# Changing a nanobody against an AMP-binding enzyme

The target was an AMP-binding enzyme from Pseudomonadota, possibly a single domain of it.

Target sequence: MAVIDDRGFLAIQDRAKDLIKSGGEWISSLDLENIAMGHPKVASCAVIAVSHPKWEERPLLVVVPRQADDPPNLEEIHEMMLEHLAKWQLPDAMECVDDLPLTATGKVSKLTLRKRFSDYVLPDAG

Starting nanobody, numbered sequentially like the target: QVQLVESGGGLVQAGGSLRLSCAASGITFSYYYMAWYRQDPGKQRALVARISPGGTTKYDDSVKGRFTISRDNAKNTVHLQMNSLKPEDTAVYYCNADAPPPADDYWGQGTQVTVSS

A model of the two together, with the target as the first chain:
Amino acid sequence: MAVIDDRGFLAIQDRAKDLIKSGGEWISSLDLENIAMGHPKVASCAVIAVSHPKWEERPLLVVVPRQADDPPNLEEIHEMMLEHLAKWQLPDAMECVDDLPLTATGKVSKLTLRKRFSDYVLPDAG
Amino acid sequence: QVQLVESGGGLVQAGGSLRLSCAASGITFSYYYMAWYRQDPGKQRALVARISPGGTTKYDDSVKGRFTISRDNAKNTVHLQMNSLKPEDTAVYYCNADAPPPADDYWGQGTQVTVSS
Repeated sequence: MAVIDDRGFLAIQDRAKDLIKSGGEWISSLDLENIAMGHPKVASCAVIAVSHPKWEERPLLVVVPRQADDPPNLEEIHEMMLEHLAKWQLPDAMECVDDLPLTATGKVSKLTLRKRFSDYVLPDAG
Repeated sequence: QVQLVESGGGLVQAGGSLRLSCAASGITFSYYYMAWYRQDPGKQRALVARISPGGTTKYDDSVKGRFTISRDNAKNTVHLQMNSLKPEDTAVYYCNADAPPPADDYWGQGTQVTVSS
């Protein structure tokens, strides 16, 4: 939904890039990423929306671990995130990858990640 | 530990109103989507209304405009105001608390609503 004020359509732009709509609530993928980057086993990460039959969209955390043989697990991430977030904001799943796709400017390409995970099925979805 | 306790059910004449209440304990109420489901005899439970932690509502099409879900975070309660009741609204109504990512969701024992012709 667009909110028009003297700043214009800022809320729509934020939704298009970094917001996940889940069951009528908004989740900031940037907030999740910033918190996850604080975990000692996380080298880099990205959060993307994936489809959920009940909740519309839910967050998927994609992590590059600092050491491939010692990745974080989802429980560790959830315990850390609950210090800052409500339970409904937490990612439903976490996937470890060797690297994250980058854009020409060196930023993480969430478009590429969403395409790679477009058929991802969350544990409770099916 | 976790308890959802429904009240406010009963027998009512068609066209009448009832207000269901559900008191929650043993959860951090602000984390939960609260909902009312109903179960017709011989059928599965079906969503009637849901309210998000931030107050966003969703209704089954058959109750839109007649039923209103609300929550009171100070009292840890959720309510269902049921107006213009019809005989087909007769069912056991259940309070539900659910929060993604999934843990076991919680259910009340149910309260009977009977709407007479």

Every structure here was modelled, and every verdict on binding is a prediction from those models, not a measurement.

## Trial 1: P100F

P100F, in the binder's CDR3, was classed as strongly affinity-reducing in the prediction. The proline had rested against target W55, R58 and W88, forming a backbone hydrogen bond with W88. With phenylalanine, no reliable complex emerged, perhaps because the loop needed proline's compact, rigid ring. The starting design was kept.

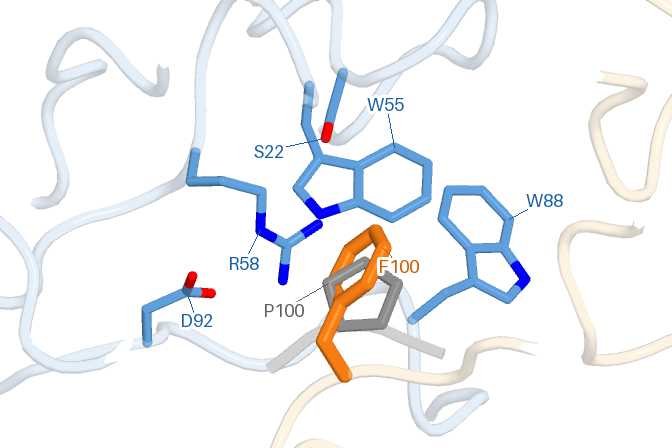
P100F beside target W55, R58 and W88, with the old side chain gray, the new one orange and target residues blue. Here and below, any dashes link polar atoms that lie close in one sampled model; some don't hold up in repeat predictions, and the text doesn't count them.

## Trial 2: Y33F and A99V

Y33F in CDR1 and A99V in CDR3 were together predicted to improve binding. Without its hydroxyl, binder residue 33 lost a hydrogen bond to the target's S22 backbone, but still lay against G23, W55 and W88 and now touched E25. V99 gave up a backbone hydrogen bond to target K87 while adding W88 to its packing there.

Nonpolar contact may have suited this tryptophan-rich patch, though neither change was tested alone. Both were carried forward in the best design so far.

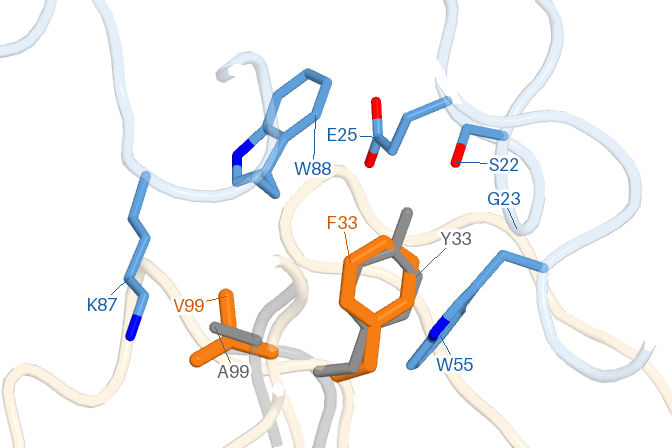
Y33F and A99V among target S22, G23, E25, W55, K87 and W88.

## Trial 3: P100A

With P100A, the modelled complex seemed far more loosely bound. Alanine kept contact with target W55 and hydrogen-bonded to R58 through its backbone, but no longer reached W88. Since a smaller residue also fared badly, proline's particular shape probably mattered. The change was dropped.

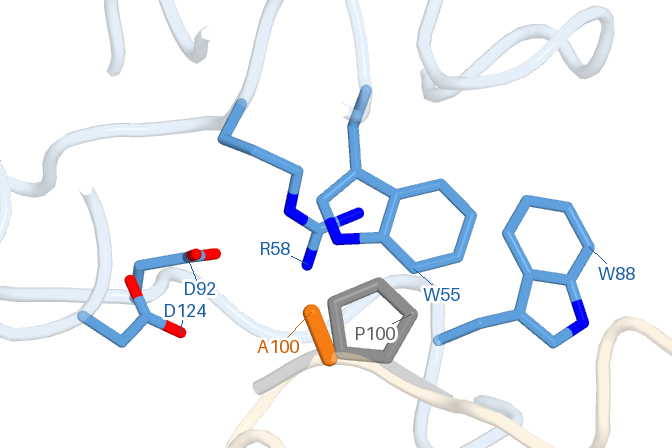
P100A near target W55, R58 and W88.

## Trial 4: D98T and V99I

The CDR3 pair D98T and V99I was predicted to reduce affinity. Threonine still touched target W55 but could not keep the aspartate's salt bridge to K54, which paired with binder D105 instead. Isoleucine met target K87 and W88 just as valine had. The lost charge was a plausible but unisolated cause, and neither change was kept.

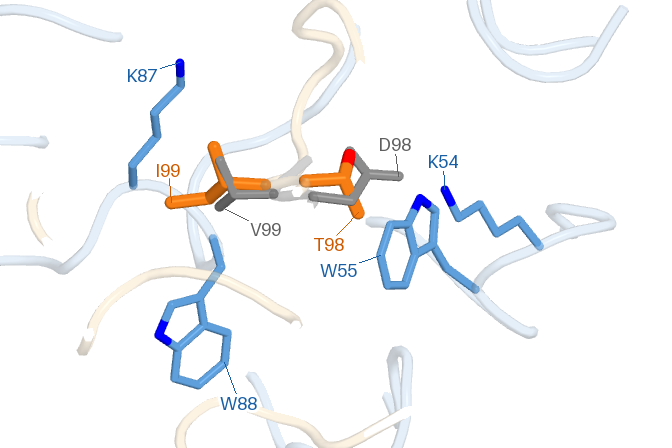
D98T and V99I with target K54, W55, K87 and W88.

## Trial 5: G54N

G54N, in CDR2, made little difference to predicted binding. Glycine's backbone had hydrogen-bonded to target E25, and asparagine both bonded to and packed against that residue. Nearby, binder T56 switched its hydrogen bond from target G24 to E25, while binder P53 lost touch with E25. Gains and losses apparently balanced, and glycine stayed.

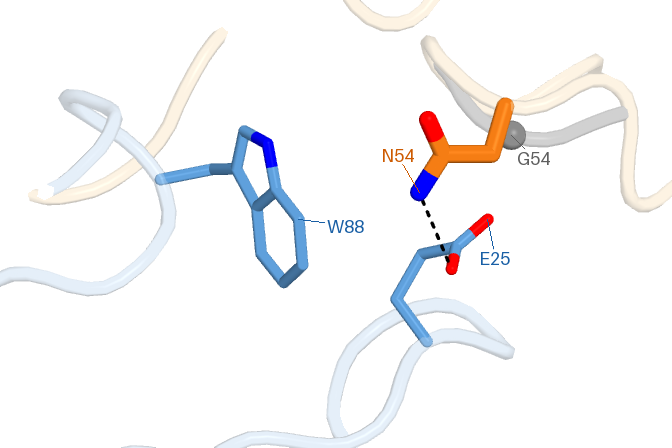
G54N next to target E25 and W88.

## Trial 6: P101I

With P101I in CDR3, the predicted complex seemed much looser than that of the best design so far. Proline had touched target K87, L90 and D92, and isoleucine retained L90 and D92. That modest loss hardly explained the drop, so the second of these adjacent prolines may also have shaped the loop. P101 was retained.

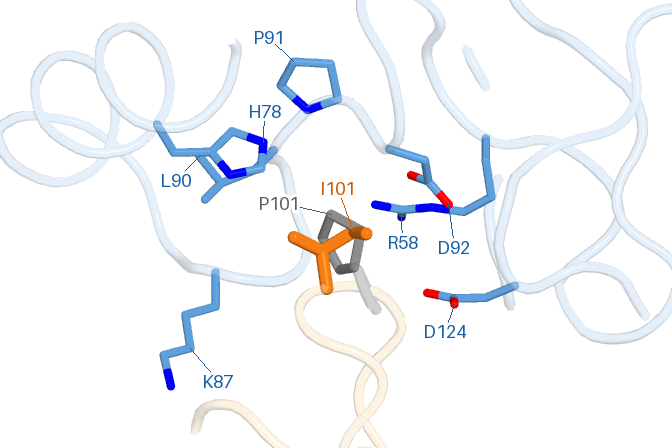
P101I near target K87, L90 and D92.

## Trial 7: D98Y

The prediction classed D98Y as strongly affinity-reducing. Tyrosine packed against target W55 and hydrogen-bonded to it, but the salt bridge to K54 disappeared. A neutral aromatic ring was apparently a poor substitute for a carboxylate facing lysine. The change was discarded.

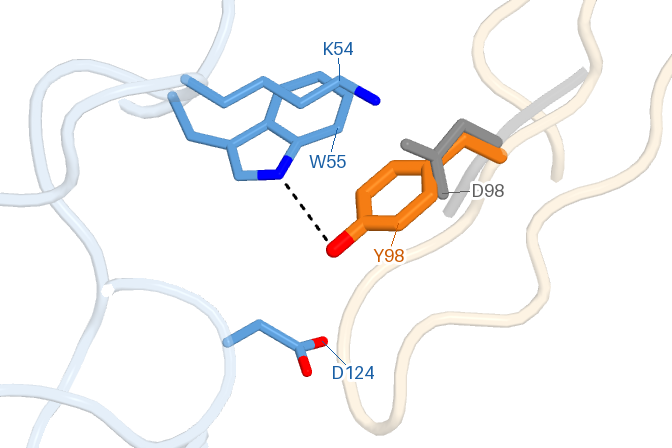
D98Y beside target K54 and W55.

## Trial 8: T56N and P100R

T56N in CDR2, combined with P100R, was expected to impair binding severely. Asparagine preserved threonine's hydrogen bond to the target's G24 backbone and added one to E25, but lost the packing on G24. Arginine bonded to target H52 and formed salt bridges with D92 and D124, yet left W88 and brought positive charge close to R58.

The new polar contacts did not rescue a design lacking P100, though blame could not be divided between the changes. Neither was kept.

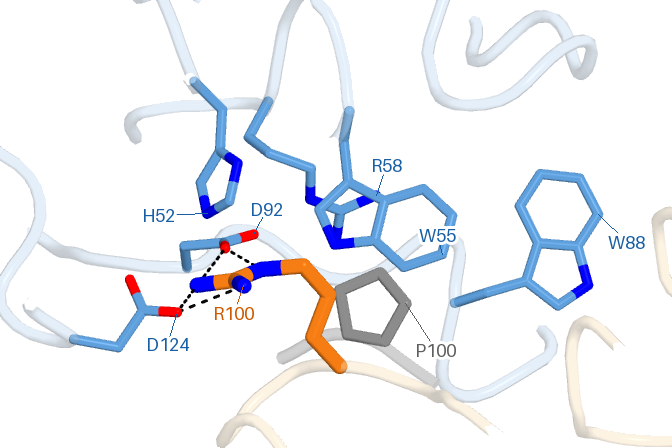
P100R among target H52, W55, R58, W88, D92 and D124.

## Trial 9: Y31L and D98Y

With Y31L in CDR1 and D98Y, the complex seemed far more loosely bound in the prediction. Binder Y31 had leaned on target A86 and binder D98 had paired with K54, but the variant could not be placed with confidence. D98Y had already been damaging alone, so little could be learned about leucine. Both changes were dropped.

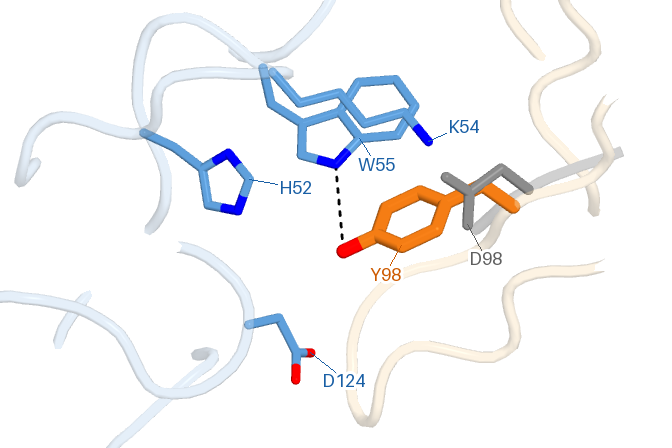
D98Y with target H52, K54, W55 and D124.

## Trial 10: Y31N and P53E

Y31N with the CDR2 change P53E fell into the strongly affinity-reducing class of predictions. Asparagine only grazed target A86 and W88, whereas tyrosine had packed on A86. Binder residue 53 shifted its contact from target E25 to W88. A new acid near E25 may have been unfavorable, but the pair left this unresolved and was not kept.

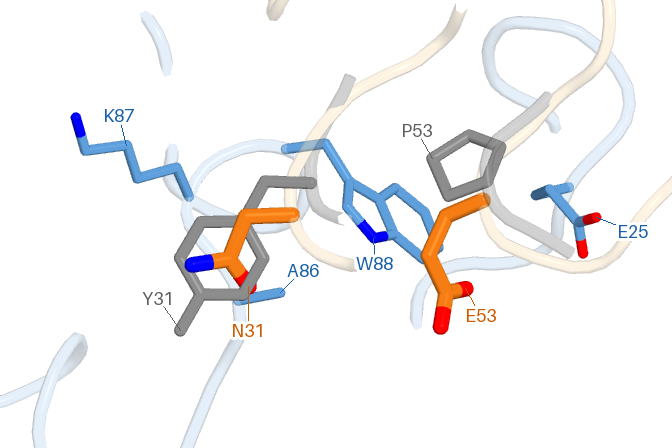
Y31N and P53E near target E25, A86, K87 and W88.

## Trial 11: D98G

D98G was predicted to impair binding. Glycine lost the salt bridge to target K54 and scarcely touched W55. As in trial 4, binder D105 took over the pairing with K54, which may have made both setbacks milder than that of D98Y. Aspartate stayed.

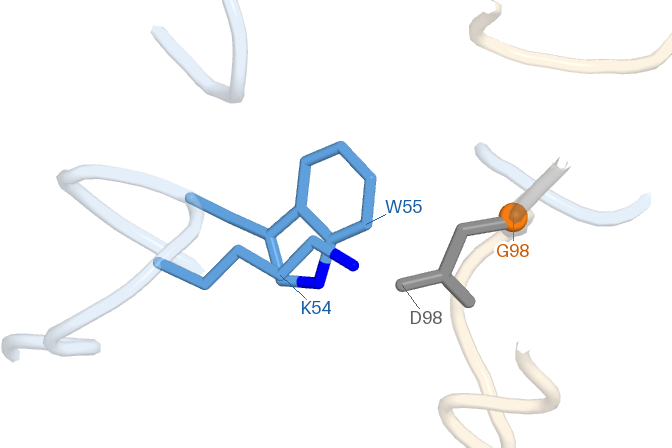
D98G beside target K54 and W55.

## Trial 12: G54F and P100I

With G54F and P100I, the modelled complex seemed far less tightly bound. Binder G54 had bonded to target E25, and binder P100 had sat against W55, R58 and W88, but no dependable arrangement was found for their replacements. Losing P100 could have sufficed, so phenylalanine at 54 could not be judged. Both were discarded.

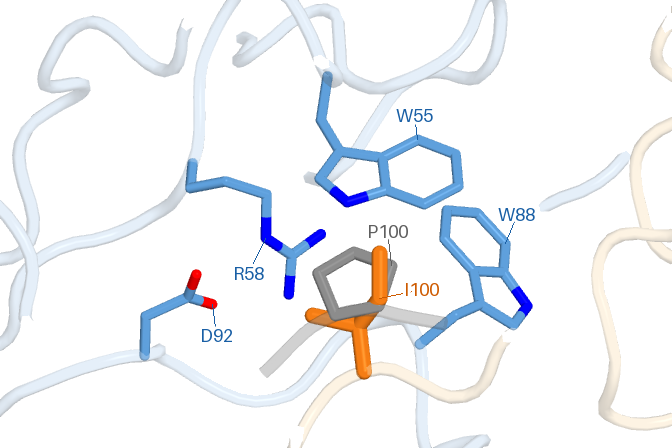
P100I near target W55, R58 and W88.

## Trial 13: F33T and R50K

F33T with R50K in CDR2 was predicted to reduce affinity sharply. Both original residues had packed on target W55, and the arginine had also hydrogen-bonded to the K54 backbone. The variant's binding position was uncertain. Shrinking both side chains may have removed too much cover from W55, and neither change was carried forward.

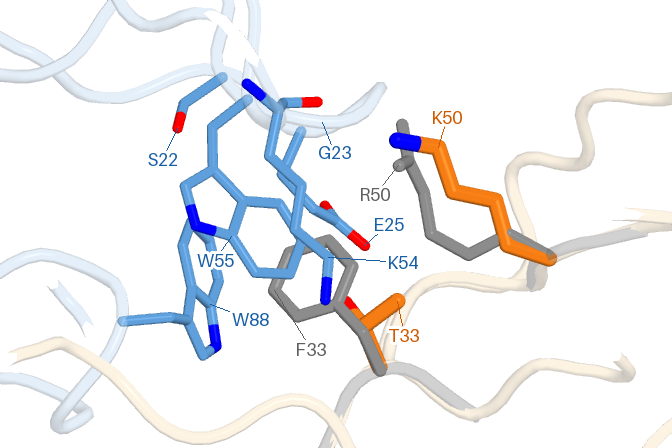
F33T and R50K, laid onto the earlier design's pose, with target G23, E25, K54, W55 and W88.

## Trial 14: F33H and D98V

F33H and D98V greatly weakened predicted binding. The smaller, more polar histidine held on to target G23 and W55 but lost E25 and W88. Valine touched target W55 without replacing the salt bridge to K54. Either loss could have contributed, and the best design so far was unchanged.

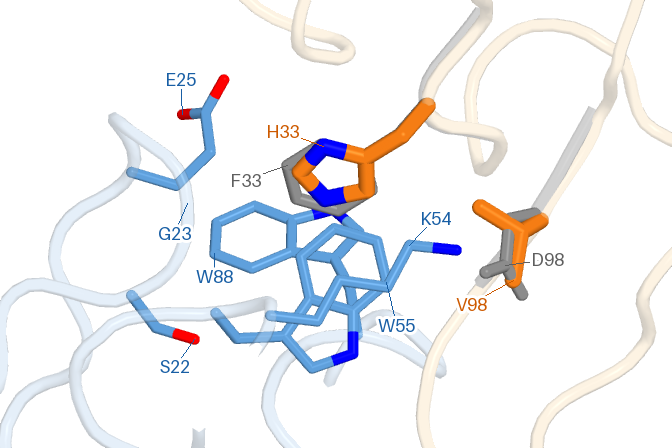
F33H and D98V among target G23, E25, K54, W55 and W88.

## Trial 15: Y31D

With Y31D, the predicted complex seemed more tightly bound. Aspartate merely brushed target A86 and W88, giving up tyrosine's packing on A86. Elsewhere, binder A103 gained contact with target D124, and binder R50 lost its hydrogen bond to the K54 backbone.

These contacts did not clearly explain the gain. Longer-range attraction to target K87 was conceivable, but no salt bridge appeared. Y31D joined Y33F and A99V in the best design so far.

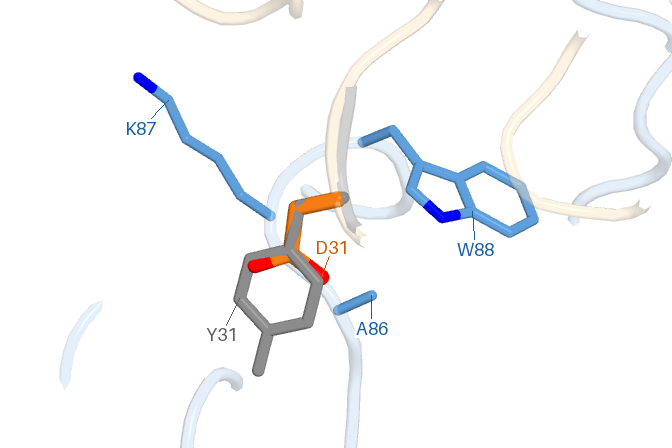
Y31D near target A86, K87 and W88.

## Trial 16: P101Y and A103G

The CDR3 changes P101Y and A103G were together classed as affinity-reducing in the prediction. Tyrosine touched target H78 in place of proline's partners, L90 and D92. Glycine lost alanine's packing and backbone hydrogen bond with target D124. Both changes could have made the loop more flexible, and neither was kept.

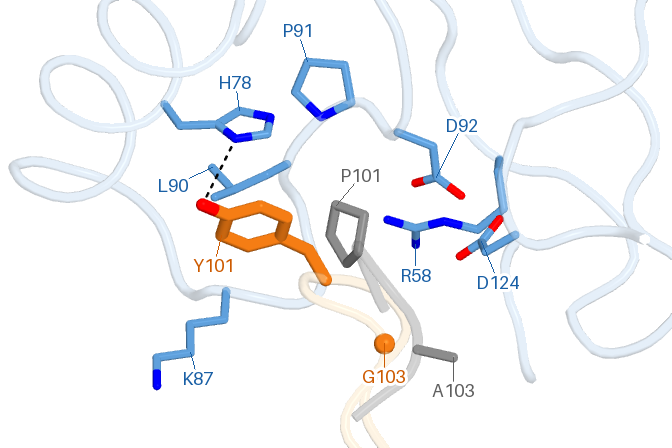
P101Y and A103G with target H78, L90, D92 and D124.

## Trial 17: S52Q

S52Q, in CDR2, was expected to impair binding severely. Serine had hydrogen-bonded to target E25, whereas glutamine bonded to the G23 backbone and lay against G24 and E25. Binder T56 lost its hold on target G24, and binder R50 lost W55. The longer side chain likely crowded its neighbors, and serine stayed.

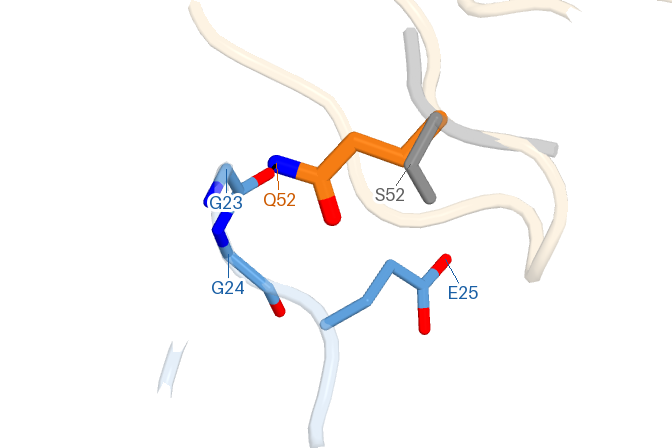
S52Q beside target G23, G24 and E25.

## The resulting design

The best design overall carried Y31D, Y33F and A99V. It was predicted to bind far better than the starting nanobody, with a confidently modelled interface.

Final sequence: QVQLVESGGGLVQAGGSLRLSCAASGITFSDYFMAWYRQDPGKQRALVARISPGGTTKYDDSVKGRFTISRDNAKNTVHLQMNSLKPEDTAVYYCNADVPPPADDYWGQGTQVTVSS

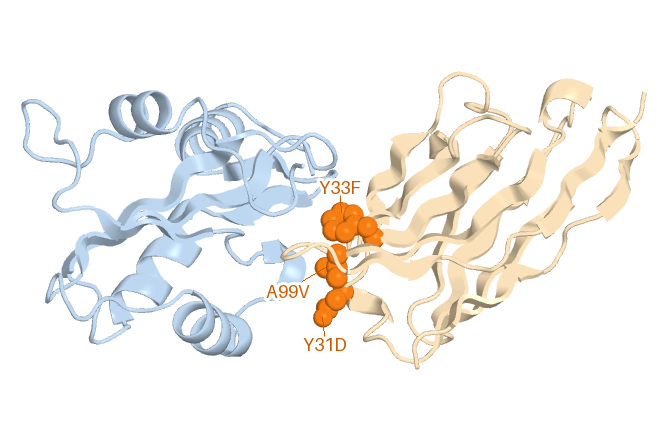
The whole final complex, with the target pale blue, the binder pale orange and side chains differing from the start as orange spheres.

## What this target wants from a binder

The predictions favored nonpolar cover for target W55 and W88, supplied largely by binder F33, V99 and P100, with R50 and P53 alongside. They also favored proline at binder position 101, against target L90 and D92, and retained A103 at target D124. Every design replacing P100 or P101 fared worse, even when it gained salt bridges.

Among polar residues, the predictions favored aspartate at binder position 98, facing target K54, and a short hydrogen-bonding serine at 52, facing E25. Binder G54 and T56 completed the hold on target G24 and E25, with asparagine tolerated at 54. Aspartate was preferred to tyrosine at binder position 31, despite making little contact.

The models argued against replacing binder P100 or P101, neutralizing position 98 or lengthening 52. Smaller polar residues at 33 also looked unfavorable, although they were tried only alongside other changes.